Side-chain changes in a minibinder against a sigma-70 factor

The target, from a Spirosomataceae sigma-70 family RNA polymerase sigma factor: MKPLFQDDTELLNRLKDDDRSAFEVMYRRHWQQLYDFALMKTHDADVAEEIIQDLFVTIWEKRESLHIQNLRSYLFTAVRNRVIDHYKEKIFAEIDNIEPPQAPEYSFFLEELEATMQHSIAKLPIKTQRIFLLNRFEGHTVRQISTELNLPERTVEYHITQALRIMKTLLKEFIAPCLVAFVSSIY

The starting binder, 67 residues long: LNLKFLSSIANVLIEMYLNIESGGGDDEDAEEEEEEDGEDSEDDIEFASELKPTIRLIDLYLKQQSQ

Predicted complex (target, then binder):
């Protein structure tokens, strides 16, 4: 007889003991929210379903080696990463038959974007800036940065999240006007 | 134009596009509410709609240069 409504920590412990019932409870508890999130981001029901199914298959297959502190946070992060991978593949597929832009304004737009990104990065708090550059531009993992800077991995992740939040605010004021100006210049 | 920097920019913009509401994974709703300090969903929707063509332009440039 299995207890009703166990918390995620208990489910994860039982999962490591090959408890299929705990896996099913975890799946049923989280599936709909993850699916709705993936569907909202991908706009494709088949892709969203495949992402969620593949994620849970992976969790079961690697259950003995997974170290999850917050199950909900892990699940949404994993779905987001899979959605990012899907979006990259979709963008590349859509480009194959598109003639590359040749207008000088295209080059100017990209140069302005690059300069704006560098300027925005420079406005980040010093520790946040260093962590963000190491992770997103130099390819260092969270674990590598944690070791190099002697910081907990959760603290490194916090700084990356804060960097993205600050960068989003700074870029909102730039991208719309520059994109509009670029589009207007080529038509 | 620095191709490595542009590629990293594209990845950051993709993450922003897809993570408009993510507070590090403490959100569970499919409705995208969020408490990121009263960030208006209309502003986020507009920003996201501007990110996608920007990302596409970067990827077009990078693909052209990789040939």
């Amino acid at each position: 007889m299995k207890p009703l409504f166990q918390d995620d920590t208990e489910l994860l412990n039982r999962l490591k003991d090959d408890d299929r019932s705990a896996f099913e409870v975890m799946y049923r508890r989280h599936w709909q929210q993850l699916y709705d999130f993936a569907l909202m981001k991908t706009h494709d029901a088949d892709v969203a379903e495949e992402i969620i199914q593949d994620l849970f298959v992976t969790i079961w297959e690697k259950r003995e080696s997974l170290h999850i502190q917050n199950l909900r946070s892990y699940l949404f992060t994993a779905v987001r990463n899979r959605v990012i991978d899907h979006y990259k593949e979709k963008i590349f597929a859509e480009i194959d038959n598109i003639e590359p832009p040749q207008a000088p304004e295209y080059s100017f737009f990209l140069e302005e974007l690059e300069a704006t990104m560098q300027h925005s990065i420079a406005k980040l708090p010093i520790k946040t800036q260093r962590i963000f550059l190491l992770n997103r531009f130099e390819g260092h993992t969270v674990r590598q940065i944690s070791t190099e800077l002697n910081l907990p991995e959760r603290t490194v992740e916090y700084h990356i999240t804060q960097a993205l939040r600050i960068m989003k605010t700074l870029l909102k004021e730039f991208i719309a006007p520059c994109l509009v100006a670029f589009v207007s210049s080529i038509y | 134009l620095n191709l490595k920097f542009l590629s990293s920019i594209a990845n950051v913009l993709i993450e922003m596009y897809l993570n408009i509401e993510s507070g590090g994974g403490d959100d569970e709703d499919a409705e995208e509410e969020e408490e990121e300090d009263g960030e208006d969903s209309e502003d986020d929707i507009e920003f996201a709609s501007e990110l996608k063509p920007t990302i596409r332009l970067i990827d077009l440039y990078l693909k052209q240069q990789s040939q």

The site is mostly helical. Its nonpolar surface includes target Ile84, Ile91, Leu113, Met117, Leu171 and Ile175, with basic residues such as Arg136 and Lys168 in some parts and the acidic Glu94 and Asp96 in another. The binder meets it with two helices joined by a long acidic loop. Nothing here has been measured at the bench: the structures and all effects on binding are computed. Each variant is made from the working design, meaning the best one so far, and is compared with it.

1. Leu13, in the binder's first helix, grazes target Leu171 and Ile175, while Asp43, in the second, grazes target Lys172. What verdict describes the predicted effect of L13Q/D43Q on binding? Decline, and a large one. The variant cannot be placed reliably on the target. A polar amide may suit the nonpolar surroundings of position 13 poorly, but the charge lost at 43 could also matter.

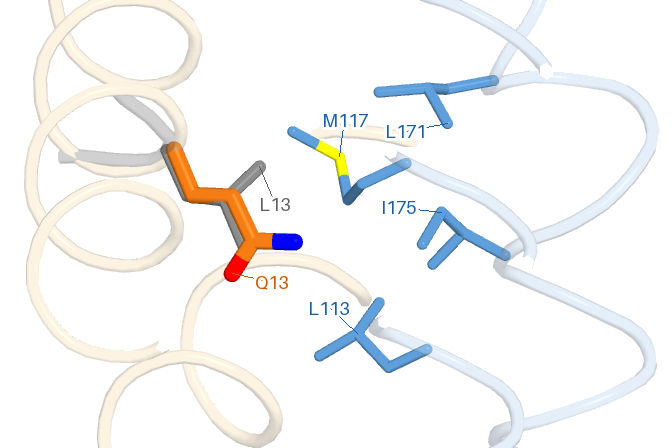
L13Q near target Leu113, Met117, Leu171 and Ile175, with the old side chain gray, the new one orange and the target's residues blue. These views use one predicted model apiece and draw its polar contacts as dashes; the description keeps to bonds found in a majority of the models.

2. Binder Asp27, in the loop, has no steady partner, and binder Lys63, late in the second helix, forms a salt bridge with target Asp96. Is D27E/K63R expected to be a stronger binder than the working design, or a weaker one? A stronger one, and both substitutions are carried forward. Glu27 just brushes target Phe37. Arg63 keeps the salt bridge, lies against target Phe92, Ile95 and Asp96, and hydrogen-bonds to the backbone of Ile95, Asp96 and Ile98. Binder Glu15 also gains contact with target Arg80. Arginine's broad array of hydrogen-bond donors plausibly suits exposed backbone carbonyls, though neither substitution can be credited alone.

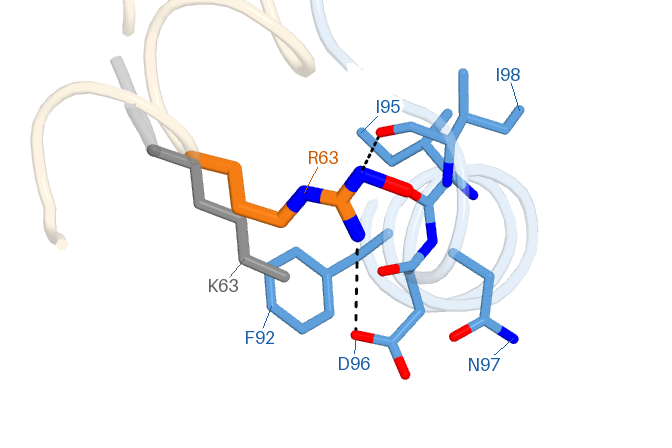
K63R beside target Phe92, Ile95, Asp96 and Ile98.

3. Ile55, in the binder's second helix, rests against target Ile91. Is the target predicted to be bound better with I55F? No, far worse, and no dependable complex emerges. Both side chains are nonpolar, so the likely trouble is shape: a rigid ring may not fit where a smaller, branched chain does.

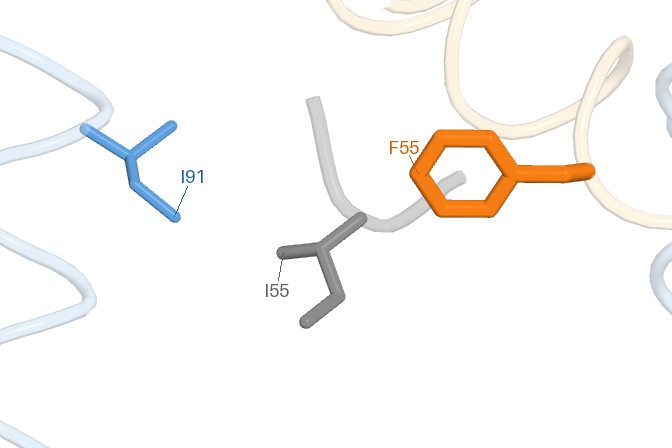
I55F beside target Ile91, with the variant laid onto the earlier pose.

4. On the same helix, Glu50 contacts target Ala176 and Gln64 contacts target Pro100. Plainly put, does E50D/Q64M help or harm predicted binding? It harms it greatly, leaving the binder's position uncertain. Aspartate shortens the reach at 50 and methionine removes a polar amide at 64, but the old contacts do not explain so large a loss.

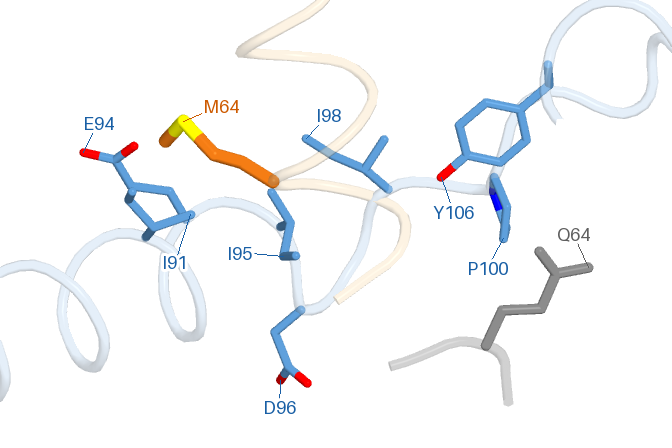
Q64M laid onto the earlier pose, with target residues including Ile98, Pro100 and Tyr106.

5. Glu28, in the binder's loop, shares a backbone hydrogen bond with target Arg72. Does E28D undermine what the working design already does well? No, it is predicted to keep pace, and the working design stays unchanged. Asp28 forms a salt bridge with Arg72, apparently trading one polar contact for another of similar worth.

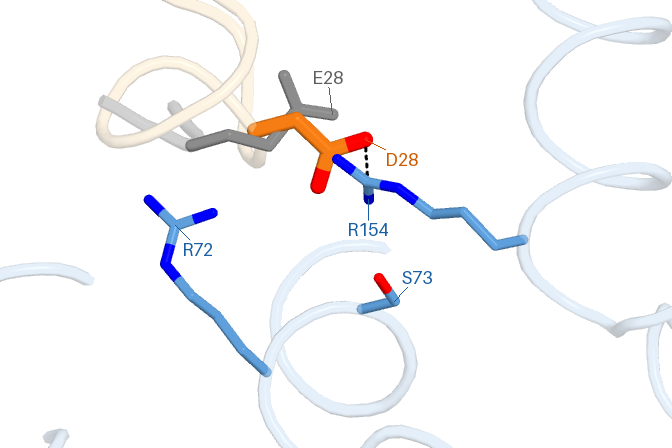
E28D with target Arg72, Ser73 and Arg154.

6. Glu15, in the binder's first helix, touches target Ile84 and forms salt bridges with Arg80 and Arg136. Leu57, in the second, nestles among target Tyr106, Phe109 and Phe182, with a backbone hydrogen bond to Tyr106. Does E15F/L57F enhance binding? No, it sharply reduces predicted binding, and the modelled arrangement is unreliable. Phenylalanine cannot pair with the arginines at 15 and may crowd the aromatic cluster at 57. Either could be responsible.

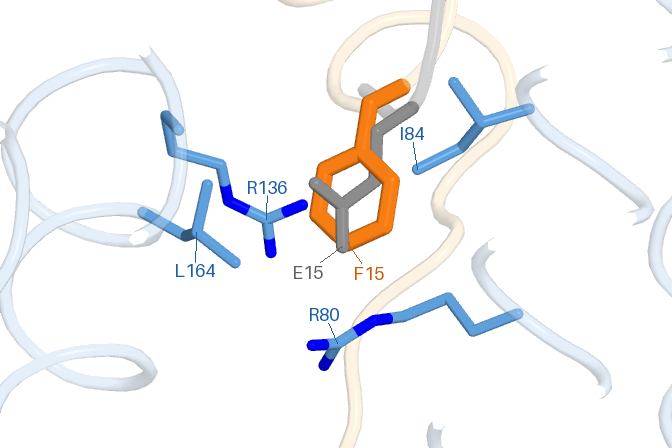
E15F with target Arg80, Ile84, Arg136 and Leu164.

7. Phe47, in the binder's second helix, lies against target Lys168, Leu171, Lys172 and Ile175. What does F47H bring to computed binding? Decline, a steep one, with no trustworthy placement. Leucine, isoleucine and the hydrocarbon stems of the lysines make a greasy surface, which the smaller, more polar histidine ring probably covers poorly.

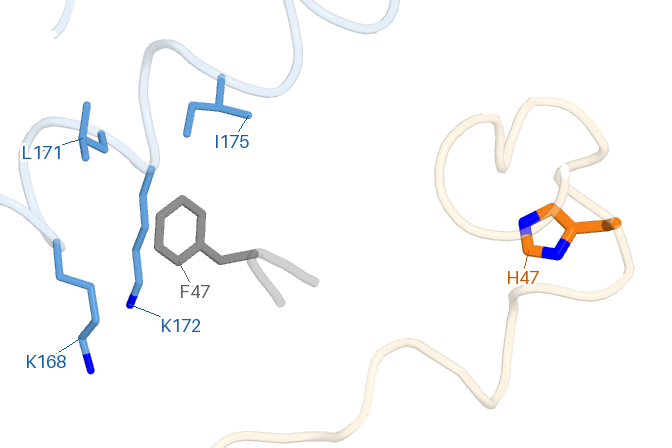
F47H laid onto the earlier pose, among target Lys168, Leu171, Lys172 and Ile175.

8. Back on the first helix, Leu13 lightly touches target Leu171 and Ile175, and Ile14 sits against target Ile84, Tyr87 and Lys88. Is L13F/I14L a stronger binder or a weaker one? Much weaker, by prediction. Phe13 meets Leu171 and Leu14 keeps the old partners, yet the binder shifts: its Glu15, Tyr17 and Ser22 lose their packing against target Arg80, Tyr87 and Lys41, respectively. Extra bulk or altered branching may displace the helix, so that sound local contacts conceal a cost elsewhere.

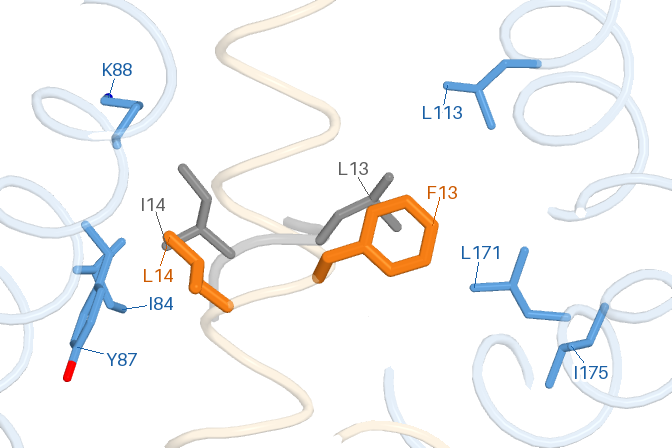
L13F/I14L with target Ile84, Tyr87, Lys88, Leu113, Leu171 and Ile175.

9. Met16, in the first helix, contacts target Leu164, Met167, Lys168 and Leu171, adjoining the patch under binder Phe47. Does the binder do better with M16E/F47Q? No, it is expected to bind far worse, and it finds no convincing position. Although glutamate might seem a match for Lys168, both substitutions put polar groups on a largely nonpolar surface, where shedding their water is probably costly.

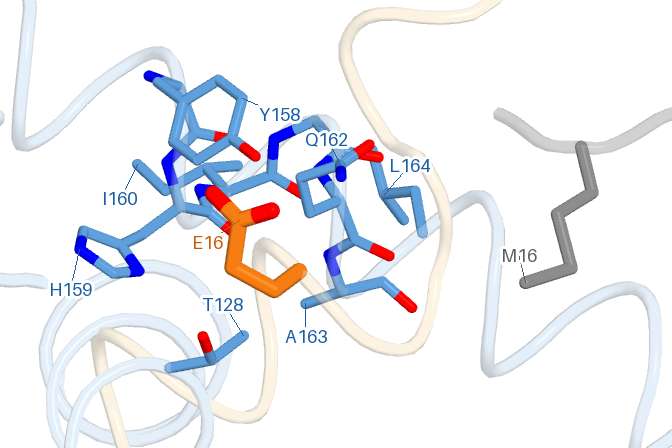
M16E laid onto the earlier pose, with target residues including Ile160, Thr161 and Leu164.

10. Also in the first helix, Ile9 leans on target Leu113 and Met117, and Asn19 hydrogen-bonds to target Lys41. Does I9Q/N19T help or harm? It does great harm to predicted binding, and the new contacts cannot be read with confidence. Glutamine may spoil a hydrophobic contact, threonine may fall short of the lysine, or both.

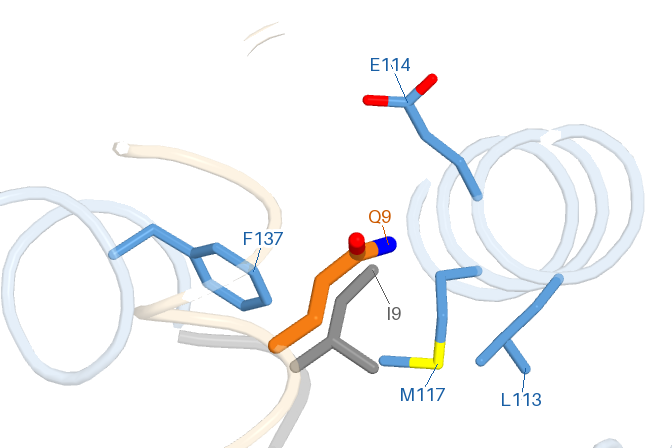
I9Q laid onto the earlier pose, near target Leu113, Glu114, Met117 and Phe137.

11. Binder Phe47 covers the patch around target Leu171, while binder Arg63 holds target Asp96 and the nearby backbone. Does F47Q/R63L undermine the working design? Yes, predicted binding suffers severely, with no reliable complex to inspect. The likely problem is mismatched chemistry, since a nonpolar patch receives an amide and a polar site receives a side chain that cannot hydrogen-bond. Their shares of the loss are unknown.

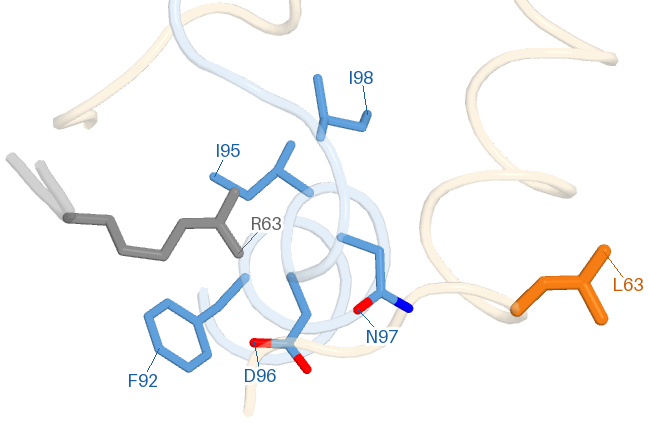
R63L laid onto the earlier pose, beside target Phe92, Ile95, Asp96 and Ile98.

12. Consider binder Arg63 alone, with its salt bridge to target Asp96 and its bonds to the backbone of Ile95, Asp96 and Ile98. Does R63D enhance binding? No, it greatly reduces modelled binding. Asp63 has no lasting contact and the binder moves. Its Asn2 loses a backbone hydrogen bond to target Glu114, and its Asn19 switches from target Lys41 to Lys168. A short, negative side chain is probably repelled by Asp96, and it has no hydrogen to offer the carbonyls.

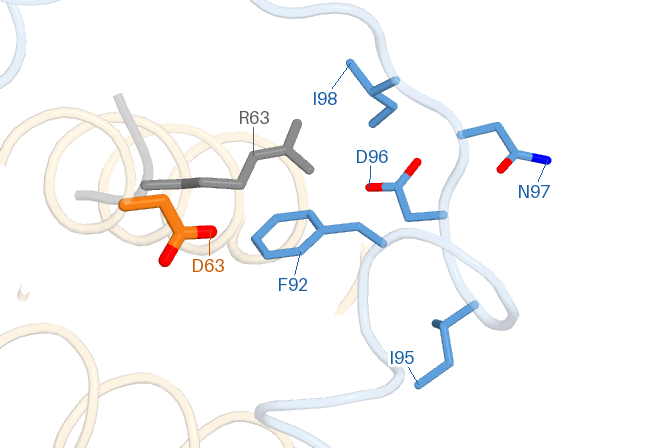
R63D with target Phe92, Ile95, Asp96 and Ile98.

13. Binder Leu57 sits within its helix, against target Tyr106, Phe109 and Phe182. Which verdict fits the predicted consequence of L57P? Decline, by a wide margin, and the binder's placement becomes doubtful. Proline lacks the backbone NH that a helix uses, so it may distort the helix as well as removing leucine's reach into the cluster.

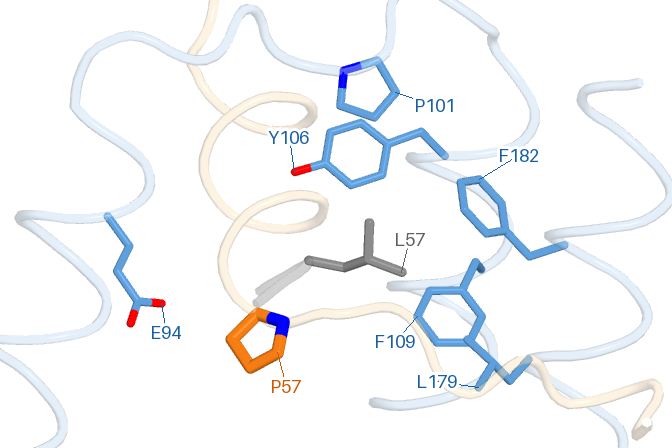
L57P laid onto the earlier pose, near target Pro101, Tyr106, Phe109 and Phe182.

14. Tyr17, in the binder's first helix, rests on target Tyr87, and binder Leu57 occupies the aromatic cluster just described. Should we expect Y17H/L57R to bind more strongly or more weakly? Far more weakly, the prediction says. His17 stays on Tyr87 and adds a hydrogen bond, but Arg57 keeps only Phe109. The binder shifts, losing contacts that include its Leu18 against target Ile84. Charge may be unwelcome at 57, although the smaller ring at 17 is also suspect.

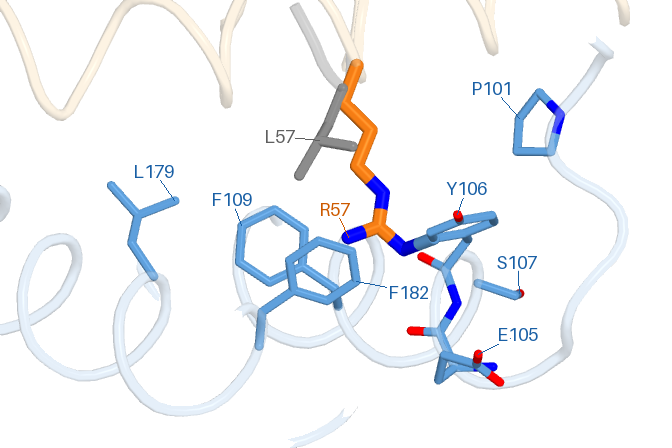
L57R with target residues including Tyr106, Phe109 and Phe182.

15. Asn2, near the binder's amino terminus, shares a backbone hydrogen bond with target Glu114, and binder Phe47 lies on target Lys168, Leu171, Lys172 and Ile175. Is binding better with N2F/F47Y? No, it is computed to be much worse, without a dependable pose. Tyrosine's hydroxyl may be hard to accommodate on that patch, but the new ring at position 2 prevents a firm conclusion.

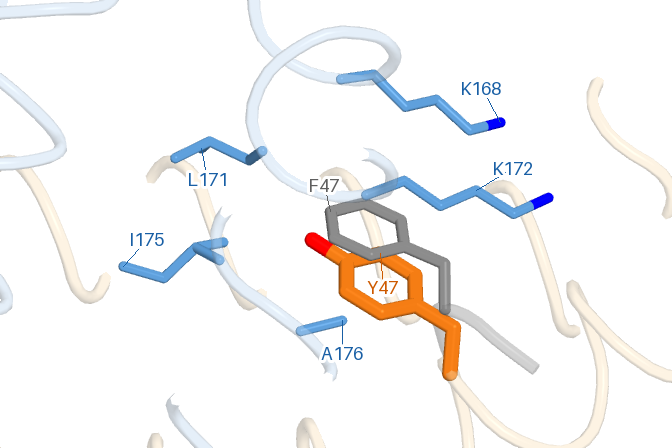
F47Y among target Lys168, Leu171, Lys172, Ile175 and Ala176.

16. Binder Glu15 pairs with target Arg80 and Arg136 and touches Ile84. Does E15I help or harm predicted binding? It harms it, though the fall is not drastic. Ile15 lies against target Ile84, Arg136 and Leu164, but the salt bridges are gone. Nonpolar contact apparently does not repay the loss of an acid between two arginines.

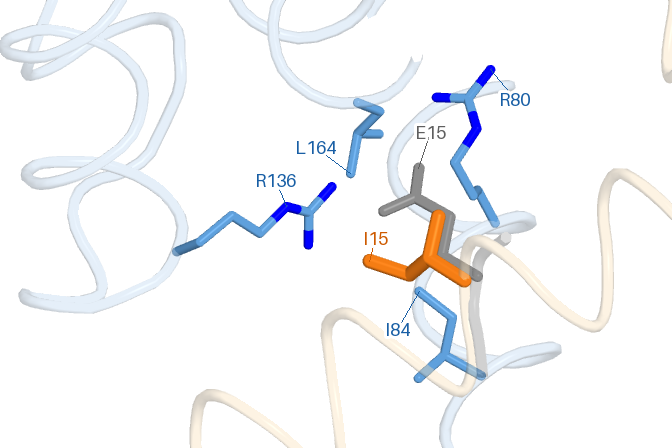
E15I with target Arg80, Ile84, Arg136 and Leu164.

17. In the loop, binder Glu28 still has its backbone hydrogen bond with target Arg72. Does E28F undermine the working design? No, it builds on it: predicted binding improves, and the substitution is kept. Phe28 settles on a different patch, target Val142, Glu157 and Ile160. Binder Gly25 and Asp26 gain hydrogen bonds to target Lys41 and Thr161, respectively, while the first helix gives up some packing against target Ile84 and Arg136. The ring probably anchors the loop on nonpolar surface that neither glutamate nor aspartate could exploit.

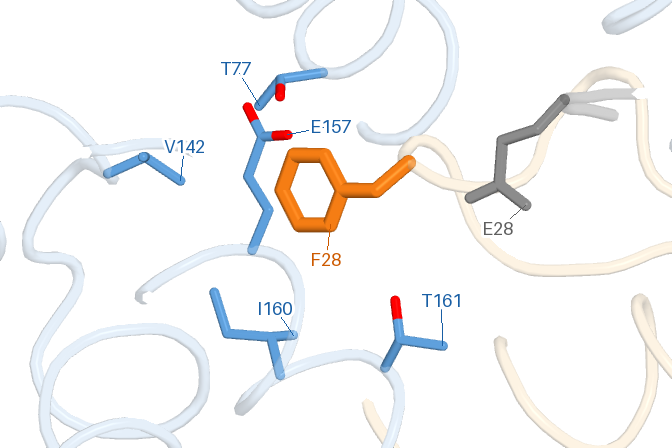
E28F near target Val142, Glu157, Ile160 and Thr161, with the earlier binder laid onto the variant's pose.

18. Binder Tyr17 continues to lie against target Tyr87. Does Y17H by itself enhance binding? No, predicted binding drops steeply. His17 retains the contact and adds a hydrogen bond, and binder Arg56 gains contact with target Ile91. In the loop, however, Asp26 loses target Leu164, and Glu27 loses its packing against target Arg80 and its salt bridge with Arg136. The larger ring may help hold that arrangement, but the local contacts do not explain the loss.

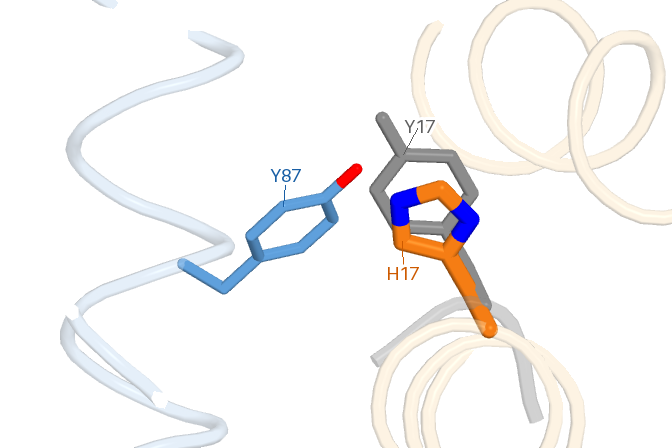
Y17H beside target Tyr87.

The best design is variant 17, which carries D27E/E28F/K63R, has a confidently modelled interface and is predicted to bind far better than the start: LNLKFLSSIANVLIEMYLNIESGGGDEFDAEEEEEEDGEDSEDDIEFASELKPTIRLIDLYLRQQSQ

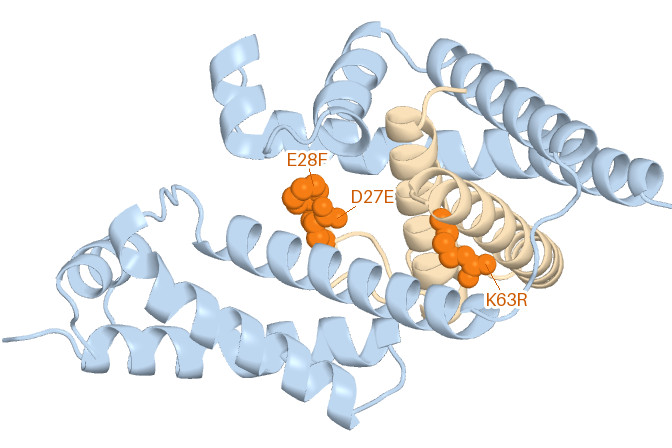
The whole final complex, with the target pale blue, the binder pale orange and the side chains of D27E/E28F/K63R as orange spheres.

What, then, does this target want? The predictions favor closely fitting nonpolar or aromatic side chains along both binder helices. Single substitutions support Phe47 on the target's Leu171 and Ile175 patch, Ile55 against Ile91, Tyr17 against Tyr87, and a helix-compatible Leu57 among Tyr106, Phe109 and Phe182. Binder Ile9, Leu13, Ile14 and Met16 also look worth keeping, though they change only in paired substitutions.

Around that core, the predictions favor an acid at binder position 15, facing target Arg80 and Arg136, and a hydrophobic ring at 28, reaching target Val142 and Ile160. Glu27 and Arg63 are favored as a pair. In the final model, Glu27 joins the same target arginines, while Arg63 bonds to the backbone of target Ile95 and Ile98 and no longer shows its salt bridge to Asp96. The models argue against polar replacements on the nonpolar face, extra bulk at 55, proline at 57, histidine at 17 or 47, and negative charge at 63.